# A nanobody against a Streptomyces primase/polymerase domain

The surface this nanobody covered was a stretch of β-strand, with neighbouring loops, on a bifunctional DNA primase/polymerase N-terminal domain-containing protein from an unclassified Streptomyces.

The target: MIESTAETAMQWLASAAPDPRACRQQWEDNPFTTVLLPAGLRWDVLLVPGRLGYAVFDLLERRSGAPGPVLADIAGARIGVFVPPGSTEHWPRDVSWTAGLDTWIWVPCPGRAAREAHWLVPPDGNGTLNDPDVVEEVLLEATTPTASPCA

The starting nanobody, numbered sequentially along its chain: QVQLQESGGGLVQAGGSLRLSCAASGTTLPIIAMGWYRQAPGKERELVAGIYNDGSTFYADSVKGRFTISRDNAKNTVYLQMNSLKPEDTAVYYCAVLQPVPDDPYVARLYWGQGTQVTVSS

Predicted complex (target, then binder):
Amino acid sequence: MIESTAETAMQWLASAAPDPRACRQQWEDNPFTTVLLPAGLRWDVLLVPGRLGYAVFDLLERRSGAPGPVLADIAGARIGVFVPPGSTEHWPRDVSWTAGLDTWIWVPCPGRAAREAHWLVPPDGNGTLNDPDVVEEVLLEATTPTASPCA
Amino acid sequence: QVQLQESGGGLVQAGGSLRLSCAASGTTLPIIAMGWYRQAPGKERELVAGIYNDGSTFYADSVKGRFTISRDNAKNTVYLQMNSLKPEDTAVYYCAVLQPVPDDPYVARLYWGQGTQVTVSS
């Protein structure tokens, strides 16, 4: 049987868990919940507040034909942009926050809506992550005042 | 911030047993999970065993059947019974607790103890 993209994505996400089979079982038993997964191992998560986060997401879609995983919480408080571990260490800290080692994130099952969070771009199951150079460029554009228009 | 007090490490012969304990204090925040990590020289720190609030447990494959984790929720204390110890179990063992972050329902943070040495001689 050919695995669906959602099944492959779930397996890839669960691979970050201490017990991947238990993680998949939690989602199978309650598909509308989130599971707490450690950042810093397979991916880091750039957490971008509210309106800035959605601006970053819009620019990512325009610049990347196939962006990596992007998560939104249901309150709209933050957008989580999944990036390679350690790839944002040199970034300015005053405009964003990166969840890495020692931080865990509540993550919904791909292909299912959770009450607390949902995927704007679900994982593809192949380990694709957002390009940190593109994300940095987009973040700077979203936070930087535009240059004066040409007269 | 949560404070962790570890005890029970030491030197033991291969095939022997040790029991680690760790008490968490200094916090009013709930503890989502407690567990043990270990770090051998030259290796990455790895999760060994964990226990969640609901009593469900996790064990690394390398310790399944030999190690048993348990928790006394009234005392916020976690125990690791380590049996049939092998030289490859030699490491610094770190107690860890996972807690919510105030005002951020989507993130939790892992806090570590200072570590206790376990040495298993052949």

The binder's CDR3 ran alongside the target's Asp102 to Trp106, pairing backbone to backbone, while CDR1 reached the target's Leu36 and CDR2 its Pro18 and Asp19. All structures and outcomes here were computed, so experiments might tell a different story. Each variant was built on, and compared with, the best design so far, called the reference.

## 1. Y106Q+V107L

We began in CDR3, where Tyr106 lay against the target's Asp73 and Glu116, and Val107 against its Trp97, Thr103 and Ile105. The prediction was an improvement on the starting design, and both changes were kept.

Gln106 retained the backbone pairing with the target's Trp106 and added a hydrogen bond to that backbone. Leu107 traded the target's Trp97 for its Leu47. Either change could have helped.

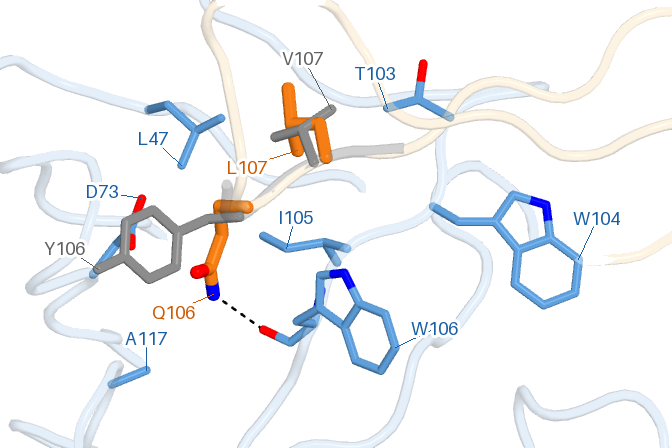
Y106Q+V107L near the target's Leu47, Asp73, Ile105 and Trp106, with old side chains gray, new ones orange and target residues blue. Each close-up shows one of several predicted models, with close polar atoms joined by dashes; some don't hold up in repeat predictions, and the text doesn't count them.

## 2. F58Y+L110P

Phe58, in CDR2, rested on the target's Pro18 and Asp19, and Leu110, in CDR3, paired its backbone with the target's Asp102. This form was predicted to grip far less tightly.

No reliable placement emerged. Proline lacks a backbone NH and could have disrupted the pairing, though this variant alone could not assign blame.

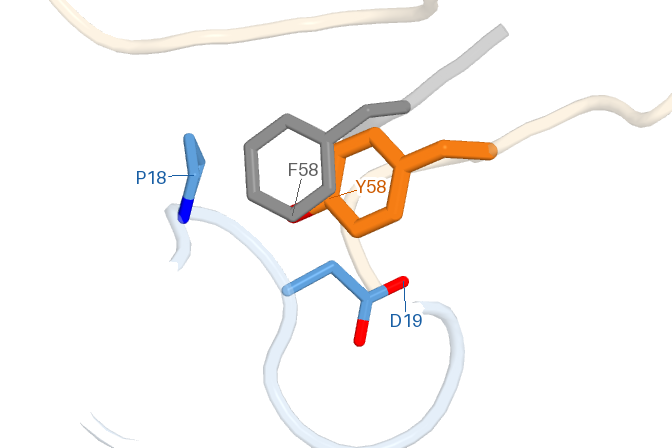
F58Y beside the target's Pro18 and Asp19.

## 3. L110R

Leu110 also leaned on the target's Asp102, and now it alone changed. Modelled in complex, the variant seemed a weaker binder.

Arginine kept the backbone bond and formed a salt bridge with that aspartate, but the binder's Leu98 lost contact with the target's Leu36, and its Trp112 stopped packing against Asp102. The charge pair apparently did not repay those losses.

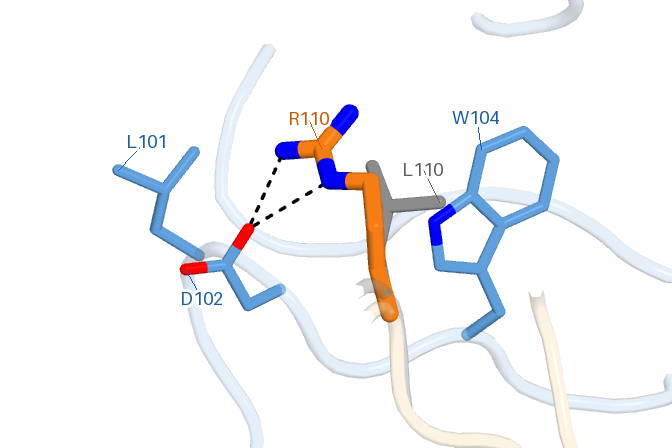
L110R with the target's Leu101, Asp102 and Trp104.

## 4. F58Y

Here only Phe58, over the target's Pro18 and Asp19, was replaced. The computed result was essentially no change from the reference.

Tyrosine touched the same residues. That pointed to proline as the likely trouble in variant 2.

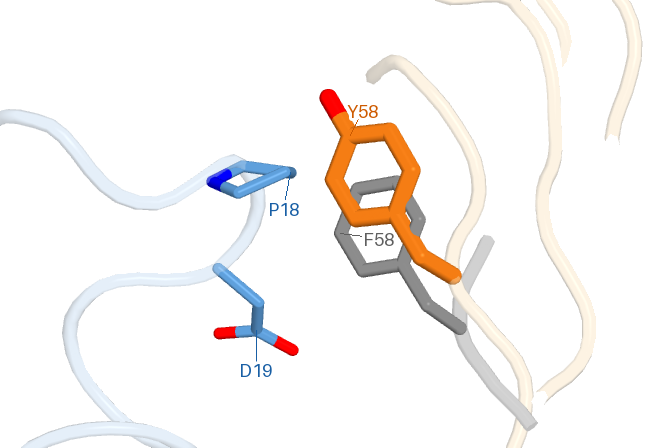
F58Y at the target's Pro18 and Asp19.

## 5. I32L+F58S+L98N

Ile32, in CDR1, and Leu98, in CDR3, both touched the target's Leu36. Leu98 also met its Trp104, and Phe58 covered its Pro18 and Asp19. The predicted grip was far weaker.

Leu32 only grazed the target, Ser58 lost Pro18, and Asn98 put a polar amide against hydrophobic partners. The binder's Lys64 also neared the target's like-charged Arg21. Poorer hydrophobic cover was a plausible shared cause.

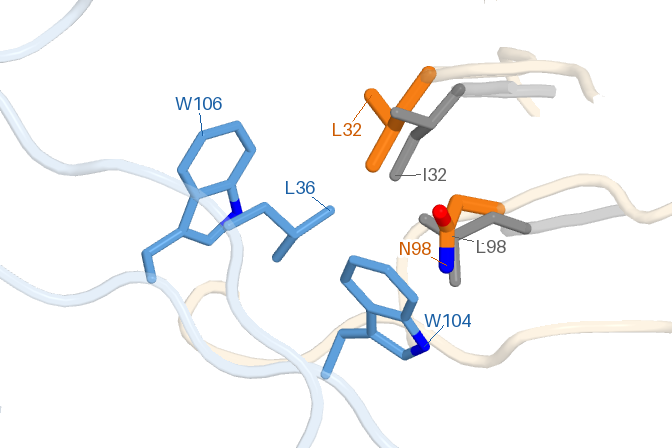
L98N and I32L near the target's Leu36, Trp104 and Trp106.

## 6. Q106L+L110M

The binder's Gln106 contacted the target's Asp73, Ile105 and Trp106, and Leu110 its Asp102. In the model, this variant seemed no different as a binder.

Leu106 lost the extra hydrogen bond and some packing, and Leu98 left the target's Leu36, while Met110 reached its Trp104. Both positions kept their backbone pairing, which may have mattered more.

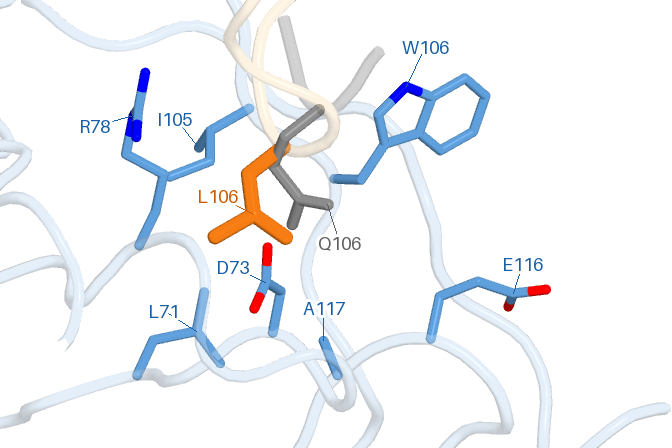
Q106L among the target's Asp73, Arg78, Ile105 and Trp106.

## 7. I32K+D103G+Q106L

Ile32 sat on the target's Leu36, CDR3's Asp103 had no lasting contact, and Gln106 lay along the target's Trp106. The prediction was a large step back.

The binder shifted. Lys32 met the target's Trp106 instead of Leu36, Gly103 brushed its Arg78, and Leu106 spread onto its Leu47, Leu71 and Arg78, while Leu107 lost its Ile105. Since Leu106 had been tolerated before, suspicion fell on the lysine's charge or the glycine's flexibility.

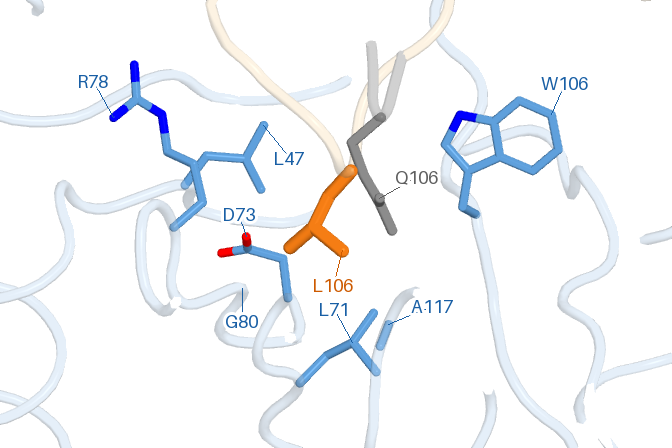
Q106L with the target's Leu47, Leu71, Asp73 and Arg78.

## 8. Y52W

Tyr52, in CDR2, made no consistent contact with the target. The tryptophan form was predicted to grip more tightly and became the reference.

Trp52 settled against the target's Trp104, as did the binder's Leu110. The larger ring probably covered hydrophobic surface that tyrosine could not reach.

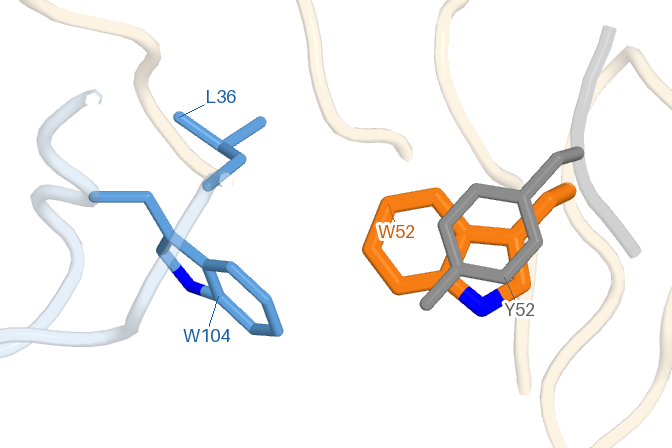
Y52W near the target's Leu36 and Trp104.

## 9. W52T+L107R

Trp52 touched the target's Trp104, and Leu107 its Leu47, Thr103 and Ile105. Modelled together, the changes seemed to weaken binding.

Thr52 fell out of contact. Arg107 hydrogen-bonded to the backbone of the target's Ser96 and Thr98, but left Ile105 and approached the positive Arg78. Lost packing and repulsion could both have contributed.

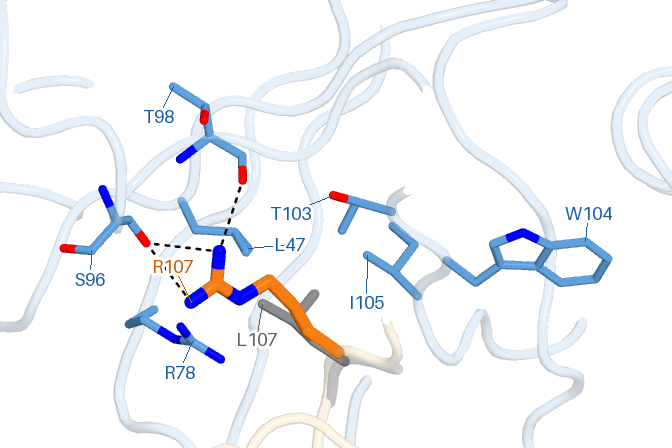
L107R among the target's Leu47, Arg78, Ser96 and Thr98.

## 10. I32L+L107A+L110Y

Ile32 met the target's Leu36, Leu107 its Leu47, Thr103 and Ile105, and Leu110 its Asp102 and Trp104. The computed outcome fell far below the reference.

The complex had no dependable structure to inspect. Alanine may have left a hydrophobic site underfilled, but the three changes could not be separated.

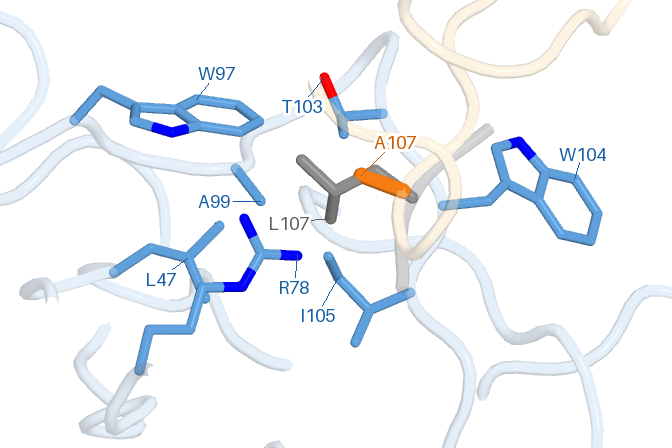
L107A near the target's Leu47, Thr103 and Ile105.

## 11. A33L+S56R+Q99L

Ala33 in CDR1, Ser56 in CDR2 and Gln99 in CDR3 all lacked stable contact with the target. This form was predicted to hold more tightly, and all three changes entered the reference.

Leu33 reached the target's Trp104, though Leu110 no longer did, and Arg56 hydrogen-bonded to its Gln26. Leu99 stayed out of contact. The new contacts offered a likely explanation, but no change was tested alone.

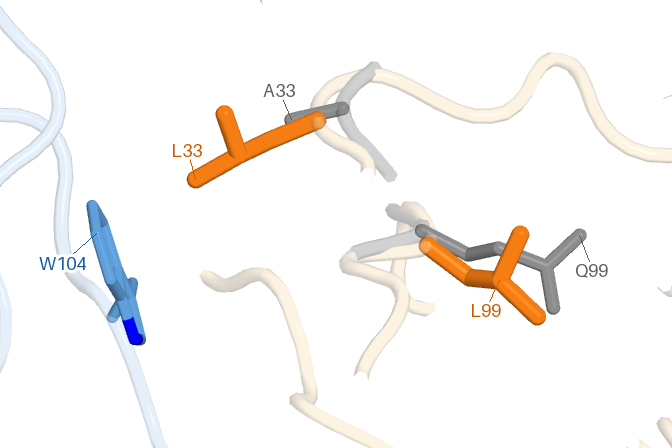
A33L and Q99L with the target's Trp104.

## 12. L98F

The binder's Leu98 lay against the target's Leu36 and Trp104. With phenylalanine there, the modelled variant seemed a far weaker binder.

It had no trustworthy position on the target. Both side chains were hydrophobic, so size or shape probably mattered.

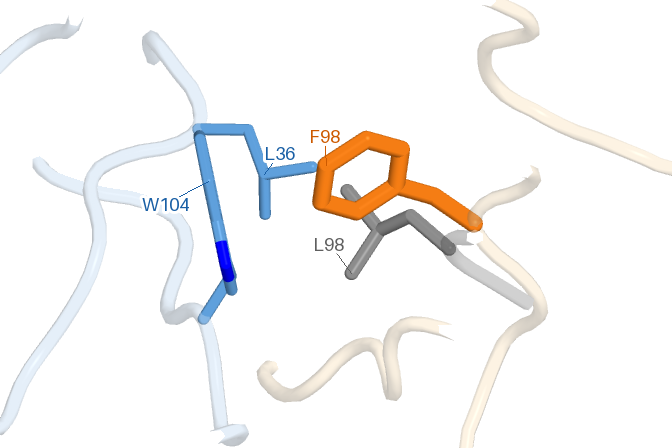
L98F beside the target's Leu36 and Trp104.

## 13. L98M+L110F

Leu98, on the target's Leu36 and Trp104, now changed together with Leu110, on its Asp102. The prediction was a steep decline from the reference.

Again the binding arrangement was uncertain. Position 98 may have needed leucine's branched shape, although Phe110 could have shared the blame.

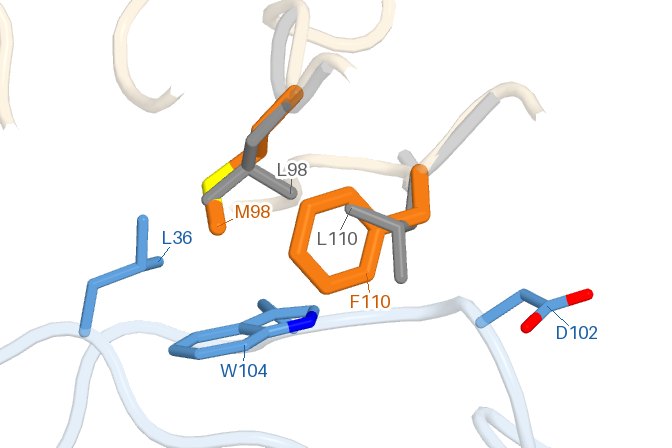
L110F and L98M near the target's Leu36, Asp102 and Trp104.

## 14. R109Y

Arg109, in CDR3, hydrogen-bonded to the target's Thr103. The tyrosine form was expected to grip about as tightly.

Tyr109 rested against that threonine instead, while Gln106 lost the target's Ile105. The hydrogen bond appeared dispensable.

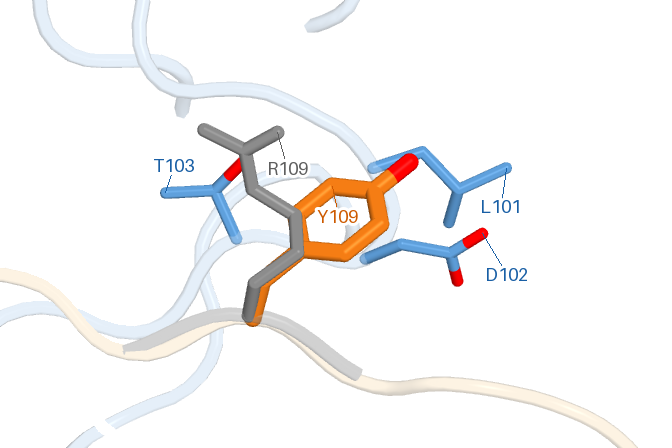
R109Y with the target's Leu101, Asp102 and Thr103.

## 15. D104S+L107I

The binder's Asp104 formed a salt bridge with the target's Arg78 but sat near its negative Asp73, and Leu107 touched its Leu47, Thr103 and Ile105. Modelled binding seemed little different.

Ser104 gave up attraction and repulsion alike, which may have cancelled. Ile107 kept Thr103 and Ile105, and the binder's Trp52 gained the target's Leu36.

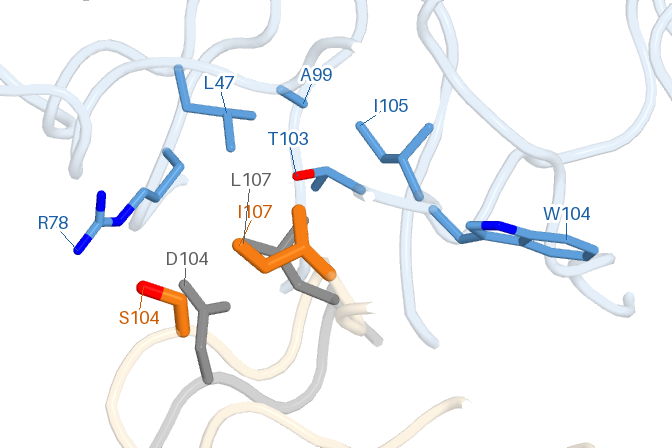
L107I and D104S near the target's Leu47, Arg78, Thr103 and Ile105.

## 16. L107V

Leu107, against the target's Leu47, Thr103 and Ile105, returned to valine. The prediction was about level with the reference.

Valine lost only Leu47, so that contact seemed optional. This hinted that Y106Q had mattered more in variant 1, although the background had since changed.

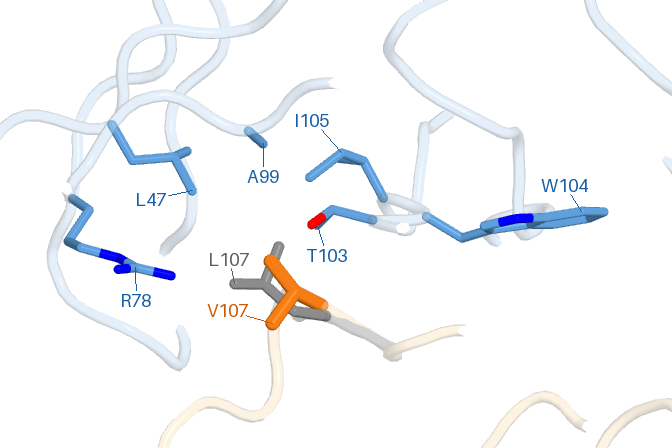
L107V among the target's Leu47, Thr103 and Ile105.

## 17. L107Y+L110F

Leu107 occupied the same site by the target's Ile105, and Leu110 adjoined its Asp102. This form was predicted to grip less tightly.

Tyr107 hydrogen-bonded to the target's Asp73 and Arg78, and Phe110 reached its Trp104. However, Gln106 lost both hydrogen bonds to the target's Trp106. A bulky ring next door may have pried the backbones apart.

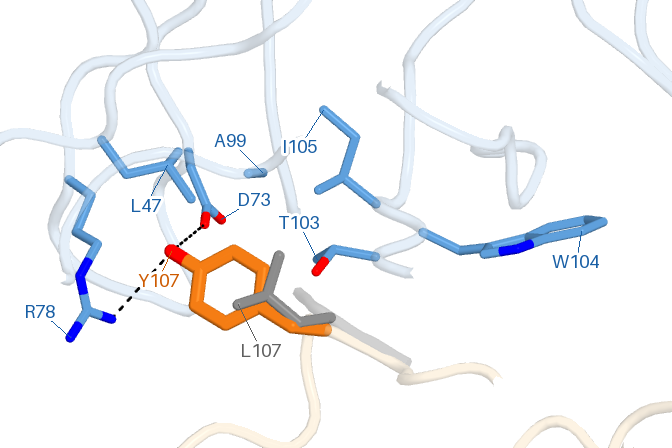
L107Y with the target's Leu47, Asp73, Arg78 and Ile105.

## 18. P105K+L107D

CDR3's Pro105 just brushed the target's Ala75 and Trp106, while Leu107 met its Leu47, Thr103 and Ile105. In the model, the variant seemed a much weaker binder.

Lys105 made only glancing contacts. Asp107 formed a salt bridge with the target's Arg78, yet Gln106 again lost both bonds to its Trp106. A charge in a hydrophobic site, or a loop loosened without proline, could explain this.

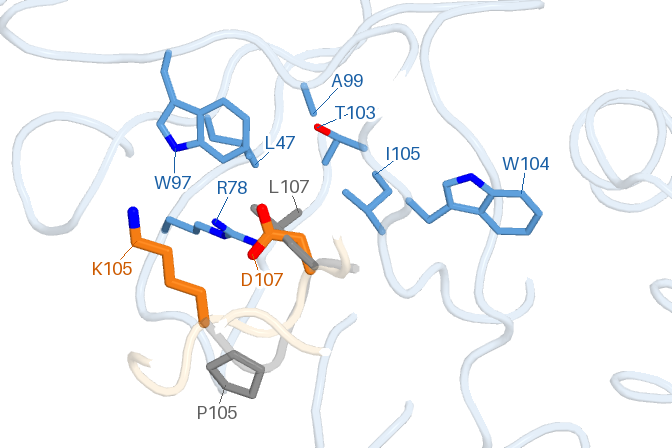
L107D and P105K near the target's Arg78, Trp97, Thr103 and Ile105.

## What this target wanted

The best design was variant 11, carrying A33L+Y52W+S56R+Q99L+Y106Q+V107L. It had a confidently modelled interface and was predicted to bind far better than the start.

Its sequence: QVQLQESGGGLVQAGGSLRLSCAASGTTLPIILMGWYRQAPGKERELVAGIWNDGRTFYADSVKGRFTISRDNAKNTVYLQMNSLKPEDTAVYYCAVLLPVPDDPQLARLYWGQGTQVTVSS

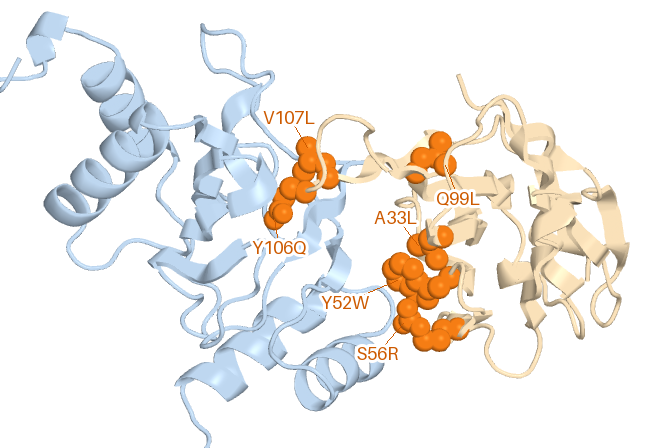
The final complex, with the target pale blue, the binder pale orange and side chains that differ from the start as orange spheres.

The predictions favored intact backbone pairing of binder positions 106, 108 and 110 with the target's Trp106, Trp104 and Asp102, with the binder's Trp112 also bonded to that aspartate. They also favored hydrophobic cover over the target's Leu36 and Trp104, supplied by Ile32, Leu33, Trp52, Ala108 and Leu98, the last of which was never replaced without a large loss.

Binder position 107 suited leucine, isoleucine or valine. Position 106 accepted glutamine or leucine, and 110 leucine or methionine, at least when changed together. Position 58 took either phenylalanine or tyrosine over the target's Pro18, and Arg56 added a polar contact at the rim. Asp104 and Arg109 of the binder looked replaceable.

The predictions argued against phenylalanine at 98 and arginine at 110 and, less directly, against proline at 110 and charged, tiny or aromatic residues at 107. New salt bridges and hydrogen bonds did not rescue variants that gave up backbone pairing or hydrophobic packing.